Client: The target is the bacterial transcription elongation factor GreAB, or possibly one domain of it: MDKSALAAQLVAKVRESIAVAERELASACEAARHVACAKERREDNRMAIEYGGLANGQKRRVAQGRQILAMVESFHPRPIPSSGRVALGAVVEVEDEDDGSGRTFFLAPAGAGIELSGPGGDGFLSVVTPHSPMGRAVMGQELGDAVDVTVEGVTRSWEITWLE

The starting design is a minibinder of 71 residues: SPSRARRTAYYIALDFIANFGDDPAELEARLEEEIPKSFDEFEEAWAWILSFFRKHRDRLKEPMIEFLENQ

A model of the two together, with the target as the first chain:
Amino acid sequence: MDKSALAAQLVAKVRESIAVAERELASACEAARHVACAKERREDNRMAIEYGGLANGQKRRVAQGRQILAMVESFHPRPIPSSGRVALGAVVEVEDEDDGSGRTFFLAPAGAGIELSGPGGDGFLSVVTPHSPMGRAVMGQELGDAVDVTVEGVTRSWEITWLE
Amino acid sequence: SPSRARRTAYYIALDFIANFGDDPAELEARLEEEIPKSFDEFEEAWAWILSFFRKHRDRLKEPMIEFLENQ
């Protein structure tokens, strides 16, 4: 699998997310300024405070996105041999031992939950960070290992069926 | 388990060092020397890893330093 293409997709998705947050920040700031300008500021003070709170939330999302971007831009994933161990940059497929459902993901230092397109557009894989429940379960494991993942009190057993 | 939490945190730390360390060999040596023998749970181990990286920030690439400031 072309790991450079996966990394580039991740960067592009993070950049898109930042652009959306910047637009929402601009909209919140415009709304706050409009309320302050258009009327007796004392009468609409509650609305101005509310829009200021929304703007602060978007500022935080932009700042967080920029940190994620810096991490993923500097990240150079390497191929993992099938005889190796799960590490950052691995593409991993797991199969639920109870119902057989499969999940494919890319281990990256940041960007959890972002969905990427597989090579040639054949399916999707999600980004998993190493400290997340799935990530910490598979880190350092090998092809064929079984791992337990607990999310919100529910434990599922997975087998690692692919590693690259 | 305490031994699993430590082992997993150690592997994660090694990967971050390899990708974002300016002096990977020195960071690995410091990690091996300083890491506690065990952790009660993974969240404790992860918090320790973050504090370890903050302590040694002068040996990290800038993207990692910026990431740490917001954890």

Where do they meet?

Consultant: The binder's first helix lies across a largely nonpolar target patch that includes Met71, Phe75, Leu88, Pro109, Pro130 and Met139. Its third helix meets the target's His131 and Arg136, and its fourth rests against the target's Gln67, Ala70 and Met71. All structures and binding changes here are computed from a model of the interface, not measured.

Client: In the binder, Tyr11 touches the target's Gly140, and Phe42 lies against its His131 and Arg136. What does Tyr11Phe/Phe42Tyr do?

Consultant: It is predicted to diminish binding, so the starting design stays. Phe11 adds contacts with the target's Ala87 and Met139, while Tyr42 keeps the same partners. One ring loses a hydroxyl and the other gains one, but the contacts don't explain the setback.

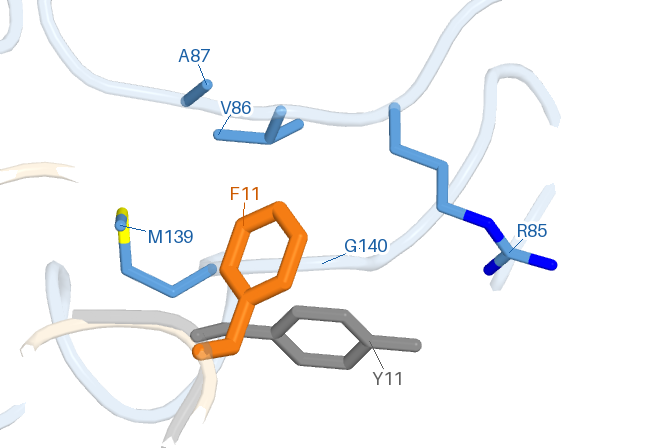
Tyr11Phe near the target's Ala87, Met139 and Gly140, with the old side chain gray, the new one orange and target residues blue. Each close-up shows one of several predicted models, with close polar atoms joined by dashes; the description keeps to bonds found in a majority of the models.

Client: The binder's Asn19, in the first helix, touches the target's Phe75. How about Asn19Phe?

Consultant: This change is predicted to boost binding and gives the best design so far. The ring reaches the target's Pro77 and Leu88 as well as Phe75. Covering more nonpolar surface probably outweighs the contacts lost elsewhere, between binder Phe16 and target Leu88, and binder Met64 and target Met71.

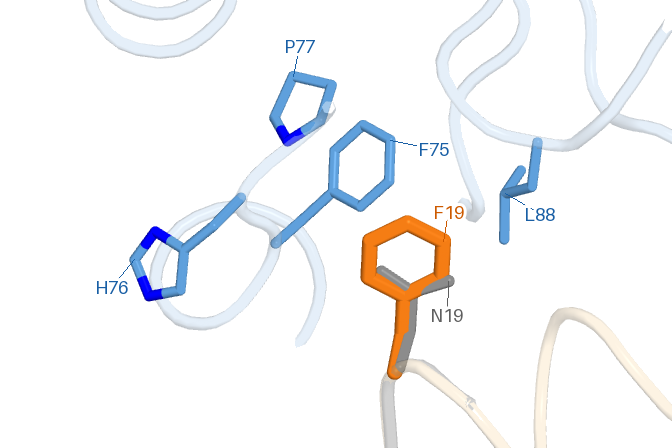
Asn19Phe beside the target's Phe75, Pro77 and Leu88.

Client: With Phe19 in place, what about Arg4Gln/Phe42Ile? Arg4 only grazes the target's Ala137 and Gln141, while Phe42 meets its His131 and Arg136.

Consultant: The pair is predicted to diminish binding sharply. Gln4 has no lasting target contact, and Ile42 keeps Arg136 but loses His131. A branched side chain may be a poor substitute for a flat ring there, though either change could be responsible.

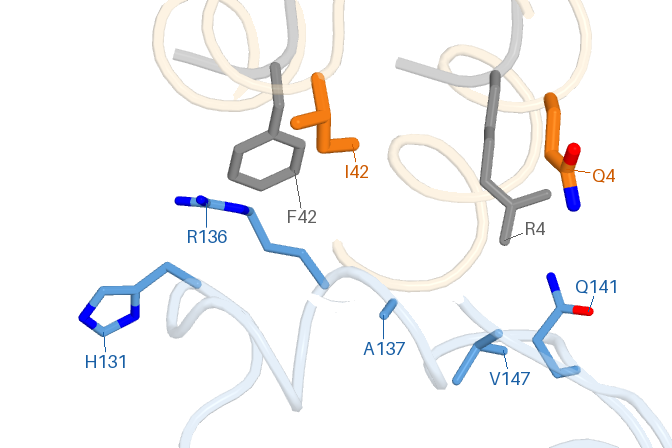
Arg4Gln/Phe42Ile with the target's His131, Arg136, Ala137 and Gln141.

Client: In the first helix, Ile12 contacts the target's Pro130 and Met139, and Phe16 its Met71, Pro109 and Pro130. And Ile12Glu/Phe16Met?

Consultant: Binding is predicted to diminish greatly, and the model cannot place the binder with confidence. A charge against nonpolar surface is probably costly, as may be trading a rigid ring for a flexible chain. This design doesn't separate the two.

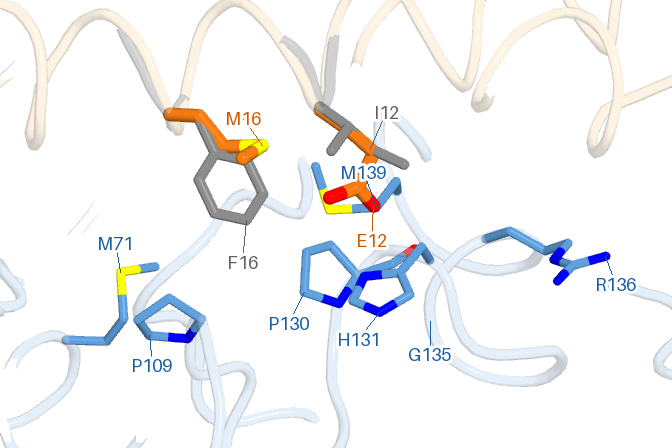
Ile12Glu/Phe16Met laid onto the earlier pose, near the target's Met71, Pro109, Pro130 and Met139.

Client: Glu43, in the binder's third helix, forms a salt bridge with the target's Arg136. What happens with Glu43Arg?

Consultant: It is predicted to diminish binding severely. Arg43 finds no stable partner and the binder shifts, pulling Phe16 off the target's Pro109 and Pro130, and Phe19 off its Pro77. Replacing attraction to Arg136 with repulsion is the likely cause.

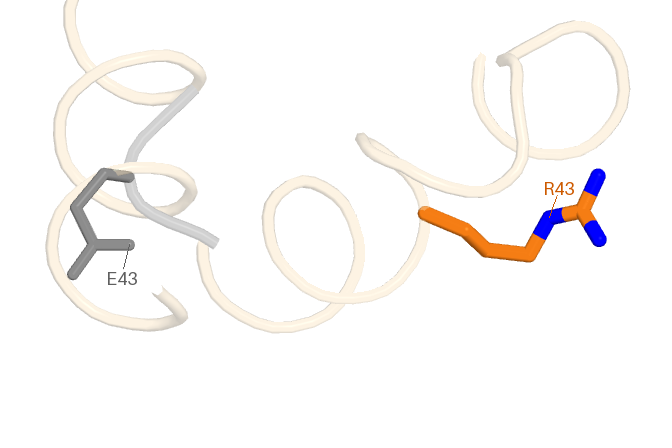
Glu43Arg, with the old binder laid onto the new pose and no target residue near enough to draw.

Client: Consider Phe19Leu/Phe42Ser. Phe19 covers the target's Phe75, Pro77 and Leu88, and Phe42 its His131 and Arg136.

Consultant: Together they are predicted to diminish binding considerably. Leu19 touches the target's Phe75 and Pro109, and Ser42 hydrogen-bonds to Arg136 but misses His131. The binder's Phe16 also loses the target's Met71 and Pro109. One new hydrogen bond apparently cannot make up for the lost packing.

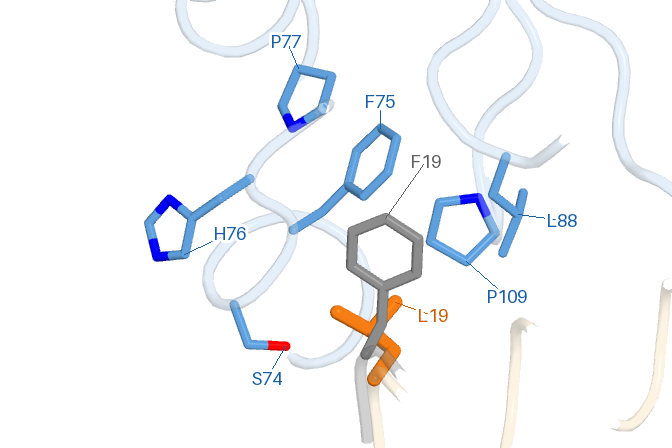
Phe19Leu near the target's Phe75, Pro77, Leu88 and Pro109.

Client: Thr8 rests on the target's Arg136, and Ile12 on its Pro130 and Met139. How does Thr8Glu/Ile12Val fare?

Consultant: This design is predicted to diminish binding. Glu8 forms a salt bridge with Arg136, but the binder's Glu43 loses its own, so the bridge merely moves. The shorter Val12 trades Met139 for Arg136 and may cover the nonpolar patch less well.

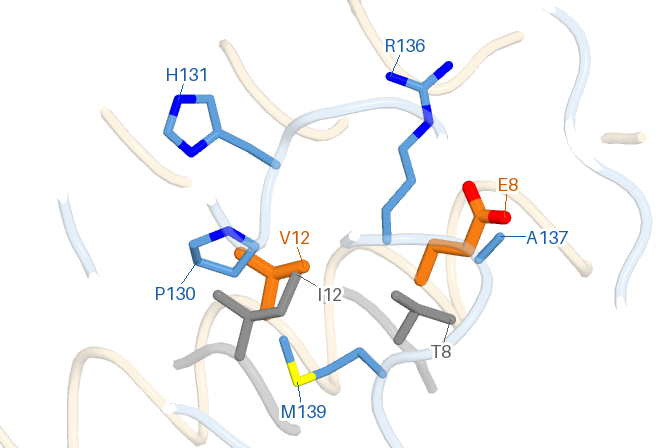
Thr8Glu/Ile12Val by the target's Pro130, Arg136 and Met139.

Client: In the binder's fourth helix, Phe67 leans on the target's Met71. What about Phe67Glu?

Consultant: Predicted binding is essentially unchanged, and the change is not kept. Glu67 still touches Met71, and the binder's Met64 regains contact with it. Tolerance of a charge suggests that this position is partly exposed to water.

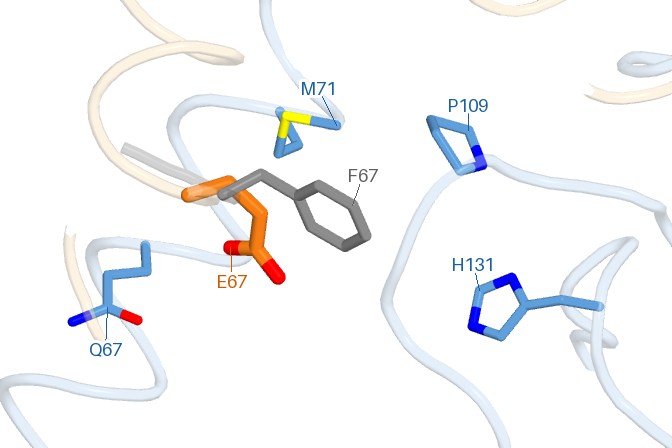
Phe67Glu near the target's Gln67 and Met71.

Client: The binder's Phe20 sits against the target's Met71, Ser74 and Pro109. What does Phe20Asn do?

Consultant: On its own it is predicted to diminish binding drastically, leaving no reliable bound arrangement. A small polar amide probably cannot fill the space the ring occupied, which points to Phe20 as a hydrophobic anchor.

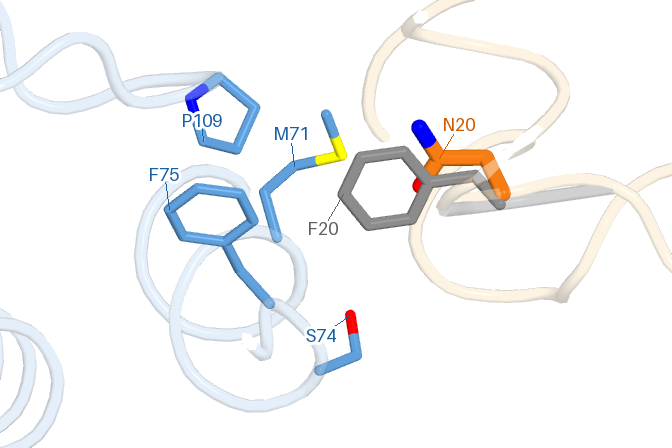
Phe20Asn laid onto the earlier pose, by the target's Met71, Ser74 and Pro109.

Client: And Phe19Glu/Pro63Arg? Phe19 meets the target's Phe75, Pro77 and Leu88, and Pro63, in the fourth helix, its Ala70 and Met71.

Consultant: The combination is predicted to diminish binding. Glu19 keeps Phe75 and hydrogen-bonds to the backbone of the target's His76, but gives up Pro77 and Leu88. Arg63 retains only Ala70. Lost nonpolar contact at either position could account for it.

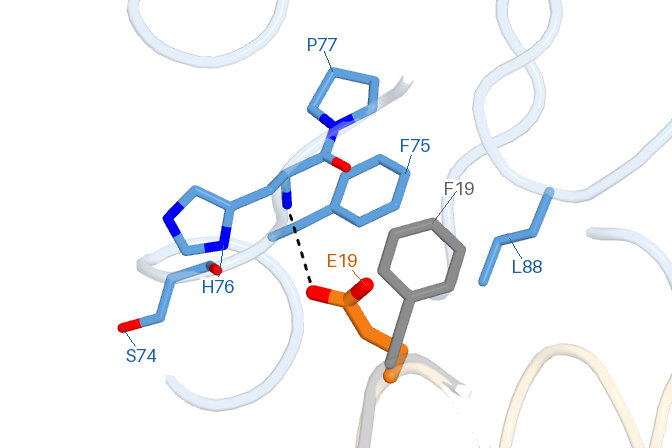
Phe19Glu beside the target's Phe75, His76, Pro77 and Leu88.

Client: Tyr11 touches the target's Gly140. Asp15 contacts its Ala87 and Leu88, with a hydrogen bond to the Leu88 backbone. What about Tyr11Pro/Asp15Tyr?

Consultant: They are predicted to diminish binding by a wide margin. Pro11 loses hold of the target, and Tyr15 adds the target's Met139 but forfeits the hydrogen bond. Proline may also distort the first helix, so both changes are suspect.

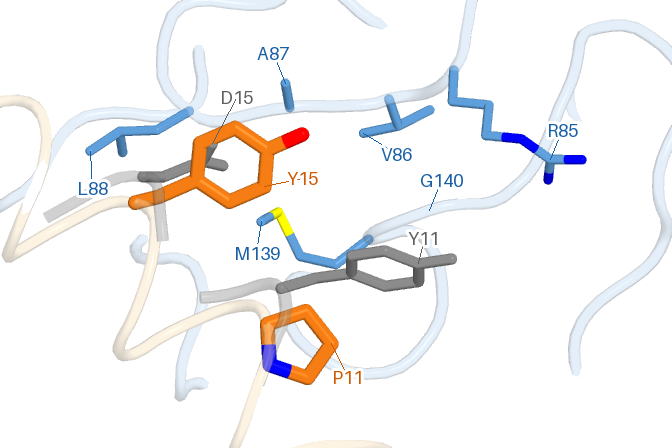
Tyr11Pro/Asp15Tyr near the target's Ala87, Leu88, Met139 and Gly140.

Client: Returning to Glu43 and its salt bridge with the target's Arg136, how does Glu43Asp compare?

Consultant: It is predicted to leave binding about the same, so Glu43 stays. The shorter Asp43 still makes the bridge. Given the result with arginine, charge seems to matter more than length here.

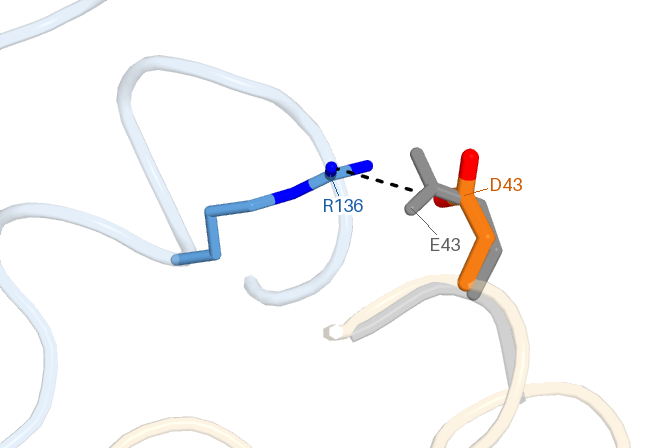
Glu43Asp with the target's Arg136.

Client: What about Phe67Trp, at the binder position that leans on the target's Met71?

Consultant: Tryptophan is predicted to boost binding, and this becomes the best design so far, carrying Phe19 and Trp67. Its partner is still Met71. The broader ring may cover that side chain more fully, although glutamate's neutral result shows that a ring is not required.

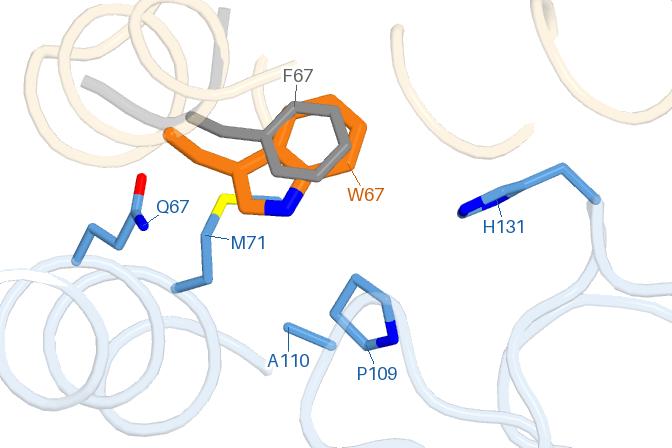
Phe67Trp near the target's Gln67, Met71, Pro109 and His131.

Client: Ala5, early in the binder's first helix, has no consistent target contact. What does Ala5Thr do?

Consultant: It is predicted to diminish binding steeply, and the binder's placement becomes uncertain. The contacts offer no explanation. Threonine suits helices less well than alanine, but that is only a possible cause.

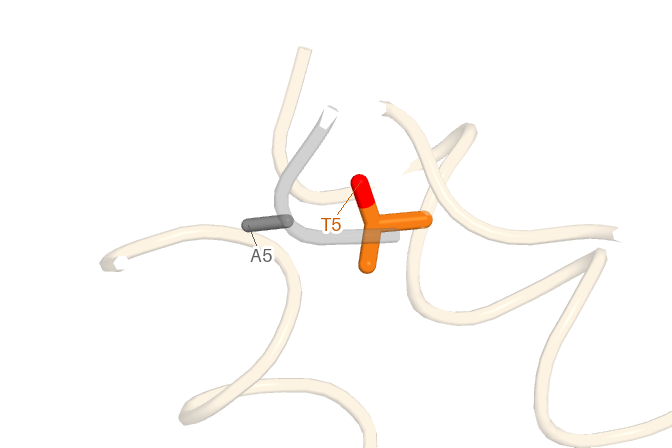
Ala5Thr laid onto the earlier pose, with no target residue near enough to draw.

Client: Phe19 still covers the target's Phe75, Pro77 and Leu88. How about Phe19Gln?

Consultant: Binding is predicted to diminish greatly, with no dependable model of the complex. Losing the ring's nonpolar packing may be what hurts in this setting.

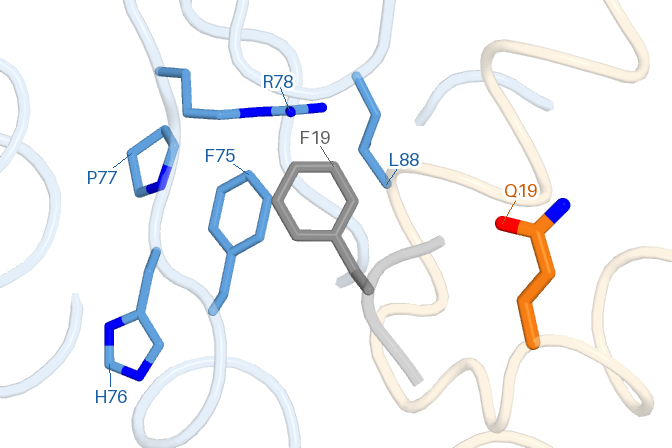
Phe19Gln laid onto the earlier pose, near the target's Phe75, Pro77 and Leu88.

Client: Phe42 meets the target's His131 and Arg136, and Glu43 bridges to Arg136. What happens with Phe42Val/Glu43Tyr?

Consultant: This pair is predicted to diminish binding. Val42 touches only Arg136, and Tyr43 makes no persistent target contact. Both the packing against His131 and the salt bridge disappear, and either loss could matter.

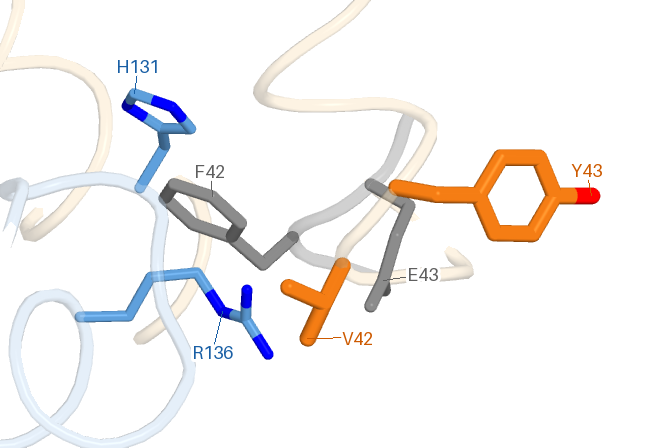
Phe42Val/Glu43Tyr by the target's His131 and Arg136.

Client: And Phe19Gln/Asp22Leu? Phe19 lies on the target's Phe75, Pro77 and Leu88, while Asp22, in a binder loop, has no regular target contact.

Consultant: Together they are predicted to boost binding, and both are kept. Gln19 touches the target's Phe75 and His76 and hydrogen-bonds to the His76 backbone. The binder's Arg7 gains a hydrogen bond to the target's Gly140 backbone, Tyr11 reaches its Arg85, and Asp15 regains its Ala87. Since Phe19Gln alone fared so poorly, Leu22 makes the difference in this pairing, yet it has no lasting target contact. It may act indirectly through the loop, and its effect alone is unknown.

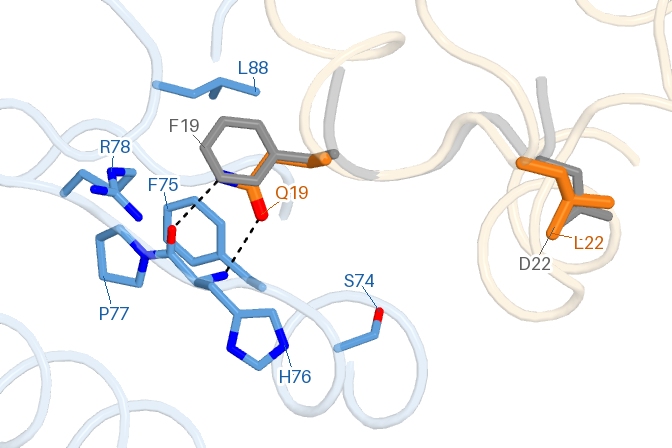
Phe19Gln/Asp22Leu near the target's Phe75, His76 and Pro77.

Client: Which design is best overall?

Consultant: That last one, which differs from the start by Asn19Gln/Asp22Leu/Phe67Trp. These changes are predicted to boost binding greatly over the starting design, and the interface is modelled with confidence.

Its sequence is: SPSRARRTAYYIALDFIAQFGLDPAELEARLEEEIPKSFDEFEEAWAWILSFFRKHRDRLKEPMIEWLENQ

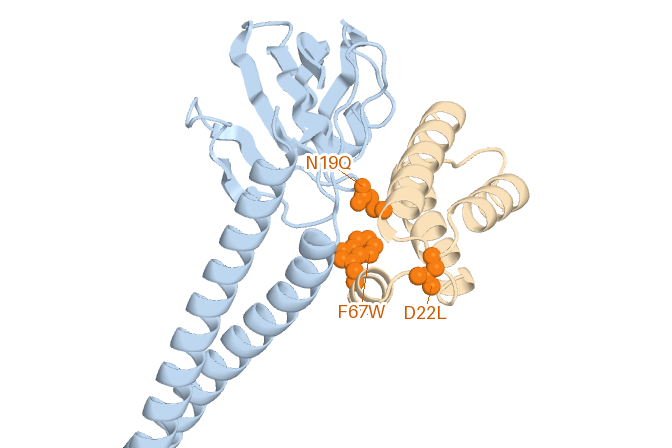
The final complex, with the target pale blue, the binder pale orange and side chains that differ from the start as orange spheres.

Client: So what does this target want from a binder?

Consultant: The predictions favor a hydrophobic face on the first helix, with Ile12, Phe16 and Phe20 covering the target's Met71, Pro109, Pro130 and Met139. The evidence is clearest for Phe20, the only one of these changed alone. Alongside them, the binder's Asp15 and Arg7 hydrogen-bond to the target's backbone at Leu88 and Gly140.

In the third helix, they favor an acid at position 43 for the target's Arg136, and Phe42, which joins Trp46 against the target's His131. Every replacement of Phe42 fared worse, though always with a second change. In the fourth helix, tryptophan is the preferred residue of those tried at binder position 67, over the target's Met71. Binder position 19 depends on context: phenylalanine suits the surface around the target's Phe75, while glutamine does better still, but only when paired with Leu22.

The predictions argue against polar replacements on the hydrophobic face, a positive charge at position 43, and probably proline within the first helix. Also avoid assuming that a residue without target contacts is free to change, since positions 5 and 22 both alter predicted binding.